# Reshaping a nanobody against a Lentisphaera sigma factor

The starting design is a nanobody that sits across a largely helical surface of a probable ECF sigma factor from Lentisphaera.

Target sequence: MSQNTRYTLLKKLQNDSSEKNWEEFVQYYSPYIFVIIRRFNVGAHDSEELLQDVLVKIWKNISKFDAQKYECRFRTWLGVMIRNTVFNFFKSKASRNSRSNVNYDDIIGKLELMTEAEVNIISEREWKNHIAKLAWEKLKASFSEQTQKVFEESIKSDISNAELATKFAISESSVRVFKMRVRKAMHKEIIRLNSELET

Starting nanobody: QVQLAETGGGLVQPGGARTLSCAASESVSKFDYLGWYRQAPGKPRELVAEINWFGSRIYGDSLKGRFTISRDNAANTVNLQMNNLAPEDTALYYCNALRSDPSRAGEYWGQGTQVTVSS

The predicted pose of the binder on its target:
């Protein structure tokens, strides 16, 4: 693979805002953006609407992003944009719902005072989860159904290798081998995805 | 269609403990996020605890020392252990399950179970 001719998804979109590049960006980033919006206390219904608002803002402003000029990663830039969008959403909701039994002042105040560093912590935590999920969805068909189920059970519950071995009627050493094979492949794919998405 | 059913609510004395359970009509392993939210009177719904895709847990700001979320794949439940309960924990507690793909209908809520902490 040539490193000099390879543009990340972000760079491709900045250089060429074609429908194809935009659709690829939306495909990879929308689930991540949706989760970040929810971390700022937005319910899922409103989160879908706010996702569209954020995507429009990215479309309008992506050419202005410069990591060196702003001394931050794209995800921090995006996280701040999302936090500002959510802040304005709650301010508008509070204004429209002055007769409501719901008080949004606490959420609004927390969002207003949230630092860029705090936004970055949330953004990076959720990015790690997002990339791992993308990697698994891409890789899982290359493993047997049993390996898939063993791995998925191992990450979704506090279950020991011994308990996994009993559940799947295999040896503990087989459980360790299955988990190691998946983790090794996942590590490679996560590195590849981060390089491609310029995270 | 996925159904979520909460149990375990009720009246609790201050300092008490309680476990909420959420039974799902589909395997809990199919969701990317499983969690508990709560809504107190006059406040918006807030995150209490959530297990993400990799099994990492997050908690609301002031809650993680007293509350623990877990999954039980054999019972097909998501559980919330609440300790040292105080009157400010009085709320309607909701189970939530989410697939994080917004192009699919992927979020589900239970009807909620009331926890009331009073002297």
């Amino acid at each position: 693979m040539s490193q000099n001719t390879r543009y990340t998804l972000l760079k491709k979109l900045q250089n060429d805002s074609s429908e194809k590049n935009w659709e690829e960006f939306v495909q990879y980033y929308s689930p991540y953006i949706f989760v970040i919006i929810r971390r700022f206390n937005v319910g899922a219904h409103d989160s879908e609407e706010l996702l569209q608002d954020v995507l429009v803002k990215i479309w309008k402003n992506i050419s202005k992003f410069d990591a060196q000029k702003y001394e931050c990663r794209f995800r921090t830039w995006l996280g701040v944009m999302i936090r500002n969008t959510v802040f304005n959403f709650f301010k508008s909701k509070a204004s429209r719902n002055s007769r409501s039994n719901v008080n949004y002042d606490d959420i609004i105040g927390k969002l207003e005072l949230m630092t860029e560093a705090e936004v970055n912590i949330i953004s990076e935590r959720e990015w790690k989860n997002h990339i791992a999920k993308l990697a698994w969805e891409k890789l899982k068909a290359s493993f047997s159904e049993q390996t898939q189920k063993v791995f998925e059970e191992s990450i979704k519950s506090d279950i020991s290798n011994a308990e996994l071995a009993t559940k799947f009627a295999i040896s503990e050493s087989s459980v360790r081998v299955f988990k190691m094979r998946v983790r090794k492949a996942m590590h490679k794919e996560i590195i590849r995805l981060n390089s491609e998405l310029e995270t | 269609q996925v159904q979520l059913a909460e149990t375990g609510g009720g009246l609790v004395q201050p300092g008490g403990a309680r476990t909420l359970s959420c039974a799902a009509s589909e395997s809990v392993s199919k969701f990317d996020y499983l969690g508990w939210y709560r809504q107190a009177p006059g406040k918006p719904r807030e995150l209490v605890a959530e297990i993400n895709w990799f099994g990492s847990r997050i908690y609301g700001d002031s809650l993680k020392g007293r509350f623990t979320i877990s999954r039980d794949n054999a019972a097909n439940t998501v559980n919330l252990q609440m300790n040292n309960l105080a009157p400010e924990d009085t709320a309607l507690y909701y189970c939530n399950a989410l697939r994080s793909d917004p192009s699919r209908a992927g979020e589900y809520w239970g009807q909620g179970t009331q926890v009331t902490v009073s002297s």

Numbering is sequential along each chain, without an antibody scheme. The binding loops all participate: CDR1 meets target Val35 and Lys133, CDR2 lies against target Asn129, Trp136 and Ile155, and CDR3 reaches target Pro31, Phe34 and Arg38. The framework adds contacts around target Asn103. Every structure and outcome here is computed, and none is confirmed by experiment.

## 1. Y33Q, F54L, L98A

Binder Tyr33 rests on target Val35, Phe54 on target Ala132 and Ile155, and Leu98 on target Phe34 and Arg38. Together, these swaps sharply lower predicted affinity, so the start remains the working design. Gln33 and Ala98 only graze the target, and Leu54 retains just target Ala132. The combined loss of hydrophobic packing is a likely cause.

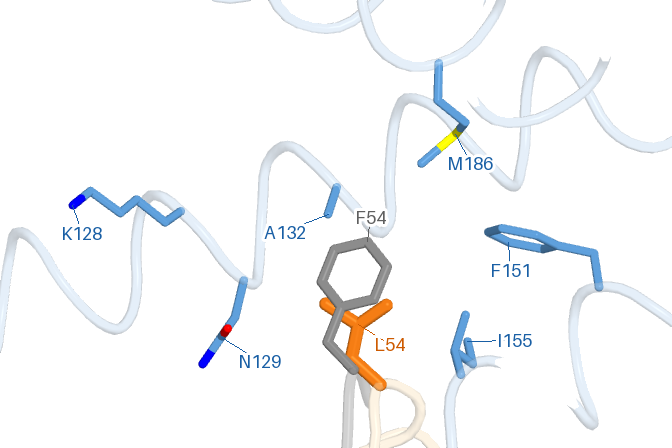
F54L near target Ala132 and Ile155, with the old side chain gray, the new one orange and target residues blue. Throughout, dashed lines are the polar contacts of just the one model drawn; the description keeps to bonds found in a majority of the models.

## 2. F31I, Y33R, F54Y

Binder Phe31 has no regular partner, while Tyr33 and Phe54 cover hydrophobic target side chains. According to the prediction, this mutant binds far worse than the working design. It cannot be placed reliably on the target, so contacts offer no explanation.

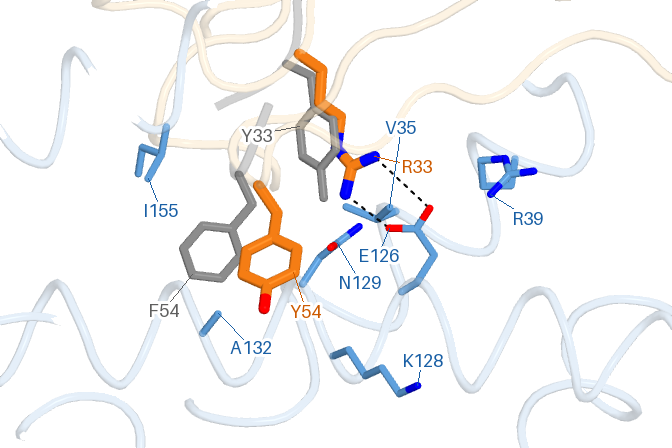
F54Y and Y33R near target Val35, Arg39 and Ala132.

## 3. S29Q, Y33W, G55H

Binder Ser29 and Gly55 brush target Lys156 and Ile155, respectively, and Tyr33 covers target Val35. When these swaps enter the binder, predicted affinity falls steeply. No dependable binding arrangement emerges. Every side chain grows, so crowding is one possibility.

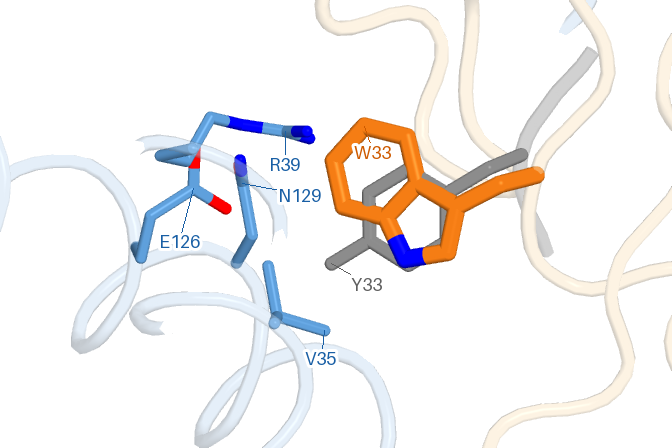
Y33W near target Val35, Arg39 and Glu126.

## 4. Y33L, L98H

Binder Tyr33 and Leu98 cover neighboring target residues, Val35 and Phe34. Computed against the working design, the pair is strongly negative for binding. Its placement is uncertain, though polar histidine may suit this hydrophobic patch poorly.

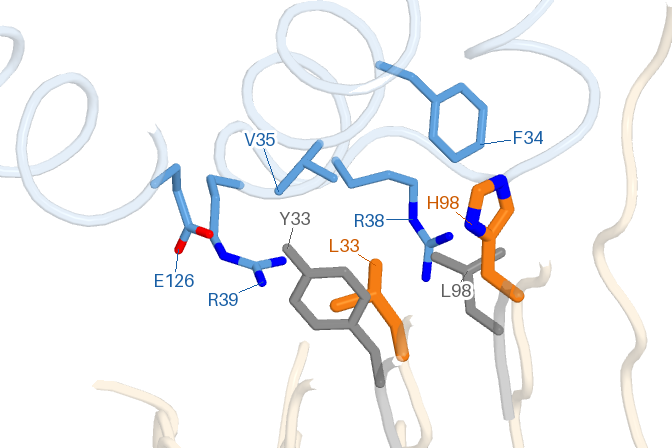
Y33L and L98H near target Phe34, Val35 and Arg38.

## 5. F54L, S56Q

In CDR2, Phe54 touches target Ala132 and Ile155, while Ser56 has no lasting contact. These swaps raise predicted affinity, and both enter the working design. Leu54 nestles against target Lys128, Asn129 and Ala132, with a backbone hydrogen bond to Asn129, while Gln56 only skims the surface. Leucine may fit this helix better, although neither swap is tested alone.

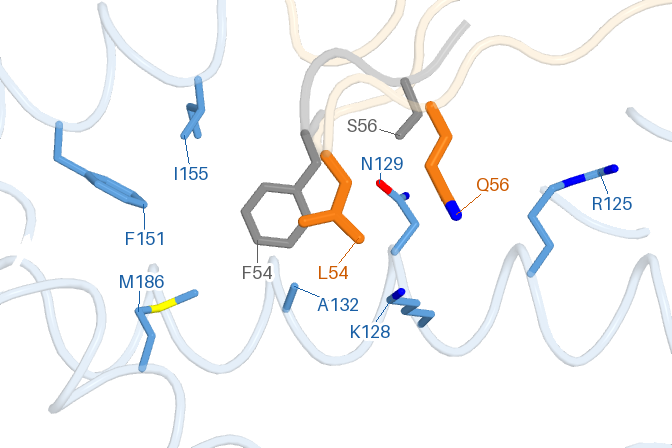
F54L and S56Q near target Arg125, Asn129 and Ala132.

## 6. S29R, Y33R, L54I

Binder Ser29 now has a backbone hydrogen bond to target Lys156, while Tyr33 and Leu54 both bond to target Asn129. The mutant is predicted to bind far worse than the working design. Those bonds disappear, and Arg33 gains a salt bridge to target Glu126 but approaches target Arg39. Charge repulsion and looser packing may outweigh the gain.

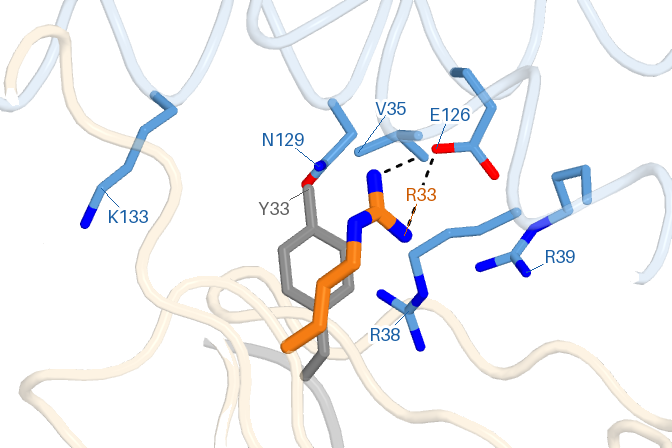
Y33R near target Val35, Arg39 and Glu126.

## 7. S29N, P102K, A105I

Binder Ser29 contacts target Lys156. In CDR3, Pro102 now leans on target Phe34, and Ala105 is unengaged. With these swaps in place, predicted affinity rises, and all three are kept. Asn29 preserves the serine's contacts and Lys102 makes only glancing ones, but Ile105 settles onto target Pro31 and Phe34. Better burial of these nonpolar rings plausibly contributes.

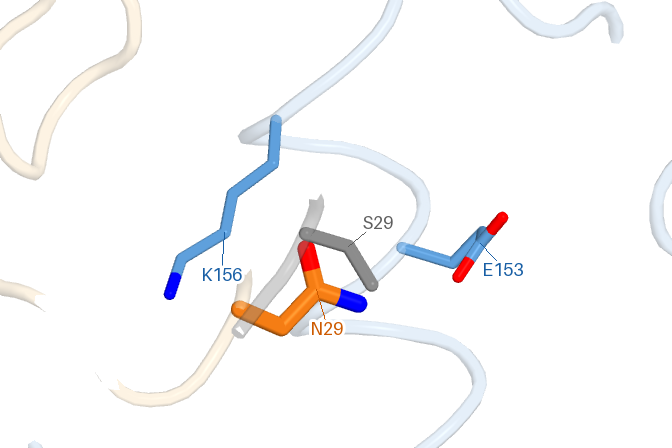
S29N near target Glu153 and Lys156.

## 8. N52Y, L54M

In CDR2, Asn52 and Leu54 both hydrogen-bond to target Asn129. Against the working design, computed binding is essentially flat, so neither swap is kept. Tyr52 hydrogen-bonds to target Arg39, Arg125 and Glu126, and Met54 retains the backbone bond. Bonds lost by binder Trp53 and Ser100 may offset the additions.

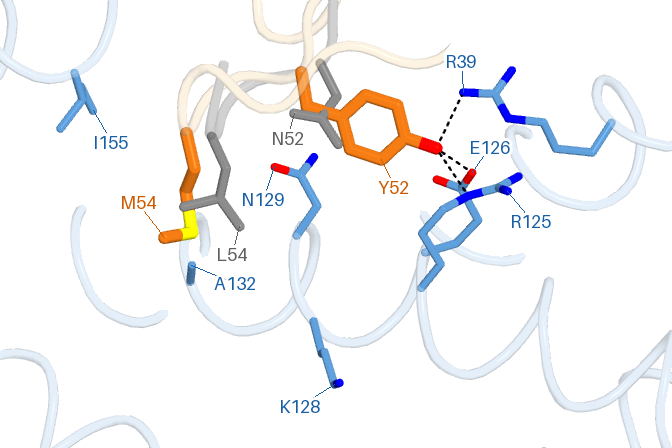
N52Y and L54M near target Arg39, Glu126 and Asn129.

## 9. Q56N, I58L

In CDR2, Gln56 grazes target Arg125 and Ile58 rests against it. These swaps leave predicted affinity about unchanged and are set aside. Asn56 has no stable partner, while Leu58 also reaches target Arg39. Such conservative changes probably preserve the local fit.

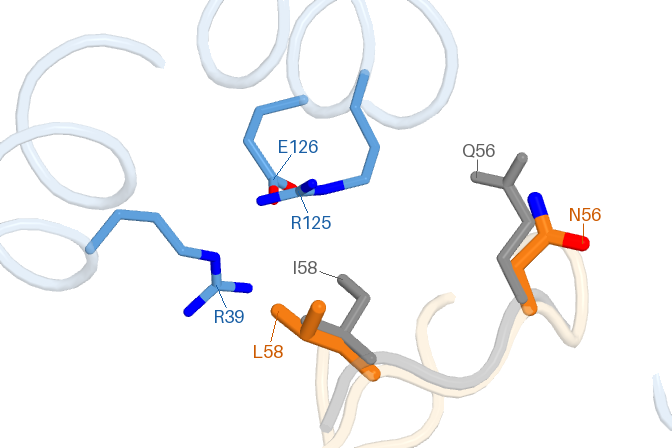
I58L and Q56N near target Arg39, Arg125 and Glu126.

## 10. N29Y, F31W, W53E

Binder Asn29 and, faintly, Phe31 touch target Lys156, while Trp53 lies among target Ala132, Lys133, Trp136 and Ile155. The prediction has this mutant binding far worse than the working design. No reliable complex results. Putting a charge in the tryptophan's largely nonpolar site is a plausible cause, though the bulkier CDR1 could also interfere.

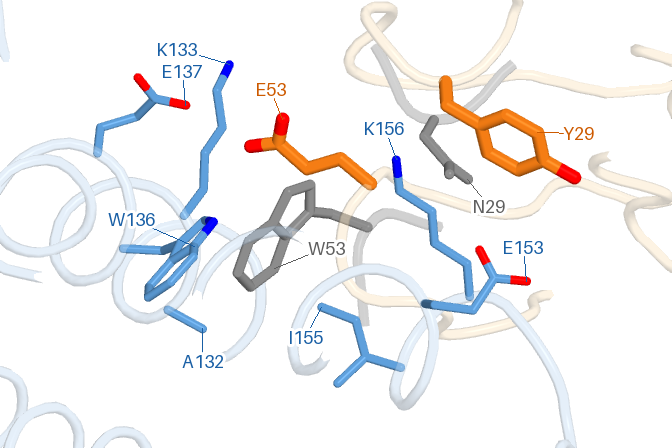
W53E and N29Y near target Trp136, Ile155 and Lys156.

## 11. W53D, I58A, S100F

Binder Trp53 fills that same site, Ile58 meets target Arg125, and Ser100 touches target Pro31 and Lys133. When these swaps go in, predicted affinity falls. Asp53 forms a salt bridge with target Lys133, Ala58 hardly reaches the surface, and Phe100 covers target Pro31, Phe34 and Val35. The new contacts apparently cannot replace the lost packing and hydrogen bonds.

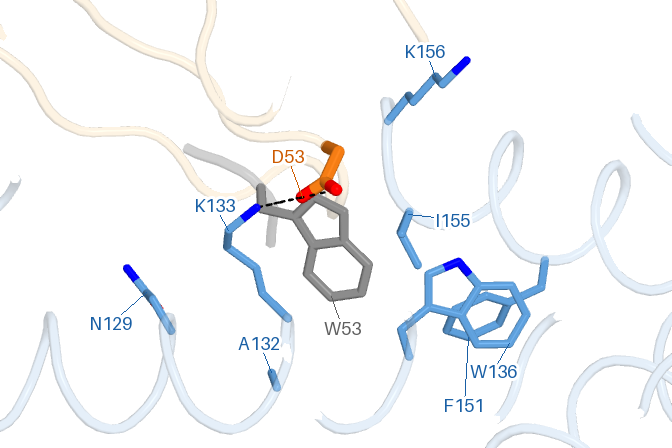
W53D near target Lys133, Trp136 and Ile155.

## 12. Y33L, N52T, L54I

Binder Tyr33, Asn52 and Leu54 all hydrogen-bond to target Asn129, and Tyr33 also to target Glu126. Computed against the working design, the outcome is negative for binding. Thr52 and Ile54 keep their bonds, but Leu33 retains only its packing against target Val35. The missing hydroxyl may matter, as may isoleucine's loss of contact with target Ala132.

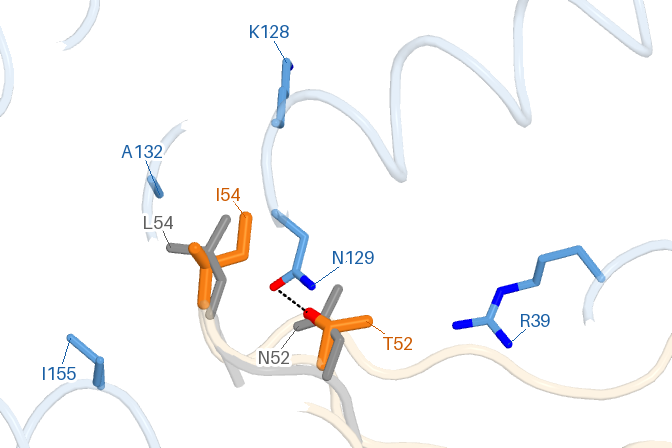
L54I and N52T near target Lys128, Asn129 and Ala132.

## 13. R57L, R99K, S103G, E107D

Of these binder residues, only Glu107 in CDR3 consistently engages the target, through a salt bridge to its Arg38. According to the prediction, the mutant binds better, and it becomes the working design. Asp107 keeps the bridge and adds packing against target Phe34. Gly103 brushes the surface near target Ser30, while Leu57 and Lys99 remain unengaged. A shorter acid and a more flexible loop may let CDR3 sit closer, but no single swap can take the credit.

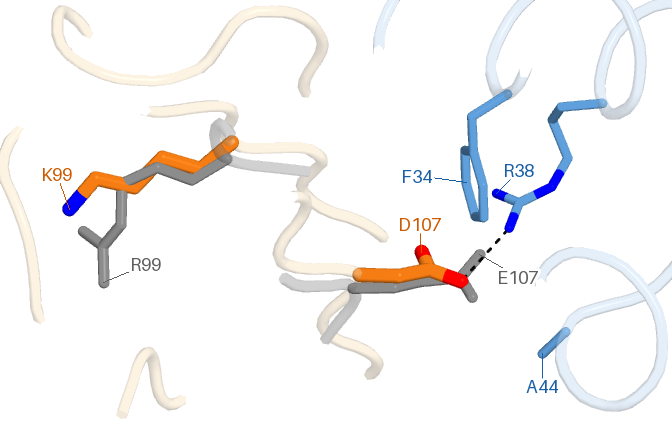
E107D and R99K with target Phe34, Arg38 and Ala44.

## 14. N52L, L54Q

Binder Asn52 now simply rests on target Asn129, and Leu54 contacts target Asn129 and Ala132. With these swaps, predicted affinity roughly holds, and the working design stands. Leu52 extends to target Arg125, and Gln54 preserves the backbone bond to target Asn129. That bond needs no particular side chain, which may explain the tolerance.

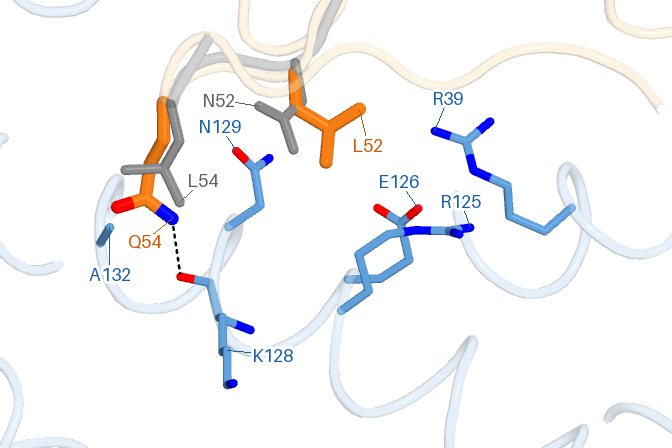
L54Q and N52L near target Arg125, Asn129 and Ala132.

## 15. N29D, L54Y

Binder Asn29 lies against target Lys156, and Leu54 against target Asn129 and Ala132. Computed binding is about level with the working design, which is retained. Asp29 forms a salt bridge with target Lys156 but nears target Glu152, so attraction and repulsion may cancel. Tyr54 still meets target Asn129 without the backbone bond, suggesting that bond is dispensable.

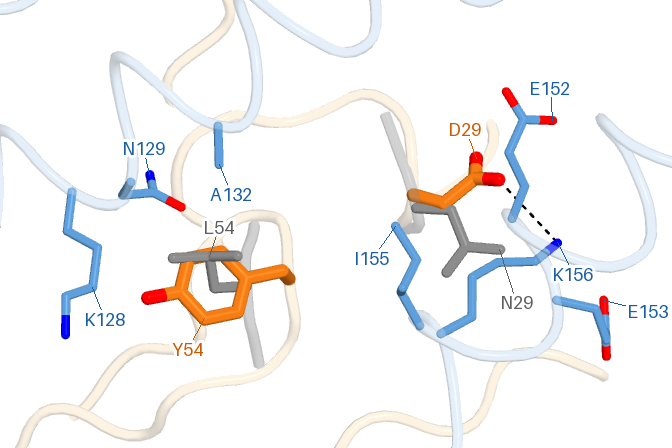
L54Y and N29D near target Asn129, Glu152 and Lys156.

## 16. N29D, I58L

Binder Asn29 and Ile58 touch target Lys156 and Arg125, respectively. These swaps keep predicted affinity much the same and are not adopted. Asp29 again approaches target Glu152, now without a salt bridge, and Leu58 again reaches target Arg39. Both positions seem to accept substitutes of similar size.

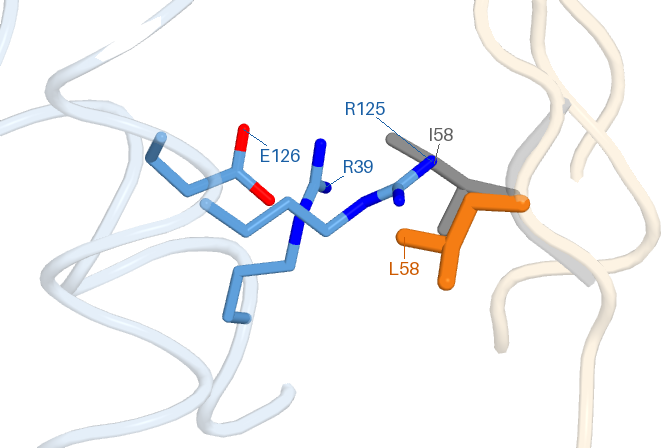
I58L near target Arg39, Arg125 and Glu126.

## 17. Y33G, L98F

Binder Tyr33 contacts target Val35, Glu126 and Asn129, and Leu98 covers target Phe34. The mutant is predicted to bind about as well as the working design, which stays. Gly33 loses the tyrosine's contacts, but Phe98 spans target Phe34 and Val35. The new ring may compensate by covering the same patch from another loop.

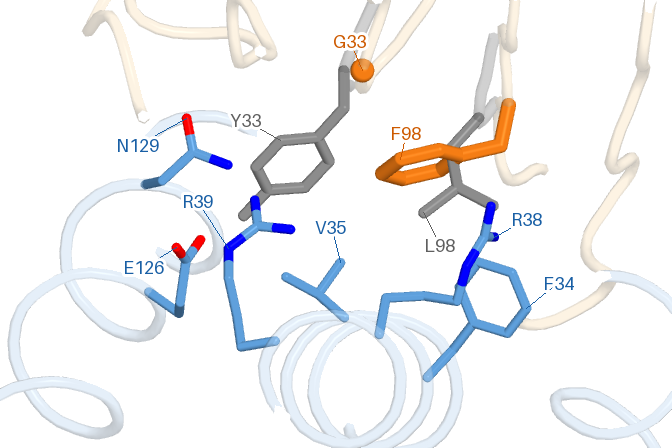
Y33G and L98F near target Phe34, Val35 and Glu126.

## 18. K30G, E50V, G103Q, D107L

Binder Lys30 and Gly103 make only light contact, whereas Glu50 and Asp107 form salt bridges with target Arg39 and Arg38. When these swaps are introduced, predicted affinity drops sharply. Only Leu107 stays engaged, against target Phe34, Arg38 and Ala44. Depriving the adjacent arginines of their acidic partners is the likeliest cause.

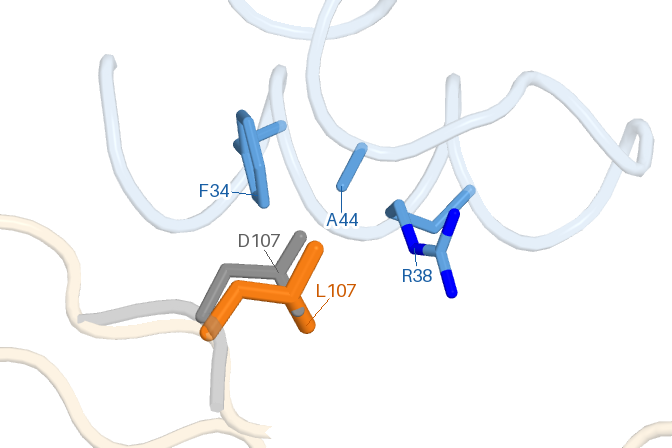
D107L near target Phe34, Arg38 and Ala44.

## The final design and what the target wants

The best design is mutant 13, which carries S29N, F54L, S56Q, R57L, R99K, P102K, S103G, A105I and E107D. Its interface is modelled with confidence, and it is predicted to bind far better than the start.

Final nanobody: QVQLAETGGGLVQPGGARTLSCAASESVNKFDYLGWYRQAPGKPRELVAEINWLGQLIYGDSLKGRFTISRDNAANTVNLQMNNLAPEDTALYYCNALKSDKGRIGDYWGQGTQVTVSS

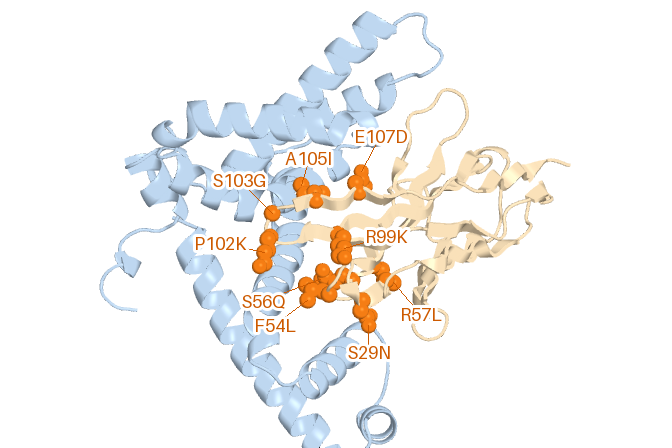
The final complex, with the target pale blue, the binder pale orange and side chains that differ from the start as orange spheres.

The predictions favor a large aromatic at binder position 53, where tryptophan meets target Trp136, Ile155 and Met186, and acids at positions 50 and 107, facing target Arg39 and Arg38. They also favor hydrophobic cover for target Pro31, Phe34 and Val35, supplied by binder Ile105, Leu98 and Tyr33. Leucine suits binder position 54, although methionine, glutamine and tyrosine appear tolerated. Binder Asp32, Pro44 and Asp61 also contact the target but are never varied.

Because the swaps come in groups, these preferences are inferences. The predictions disfavor an acid at binder position 53, nonpolar replacements for the acids facing the arginines, and changing Tyr33 without another ring to cover target Val35.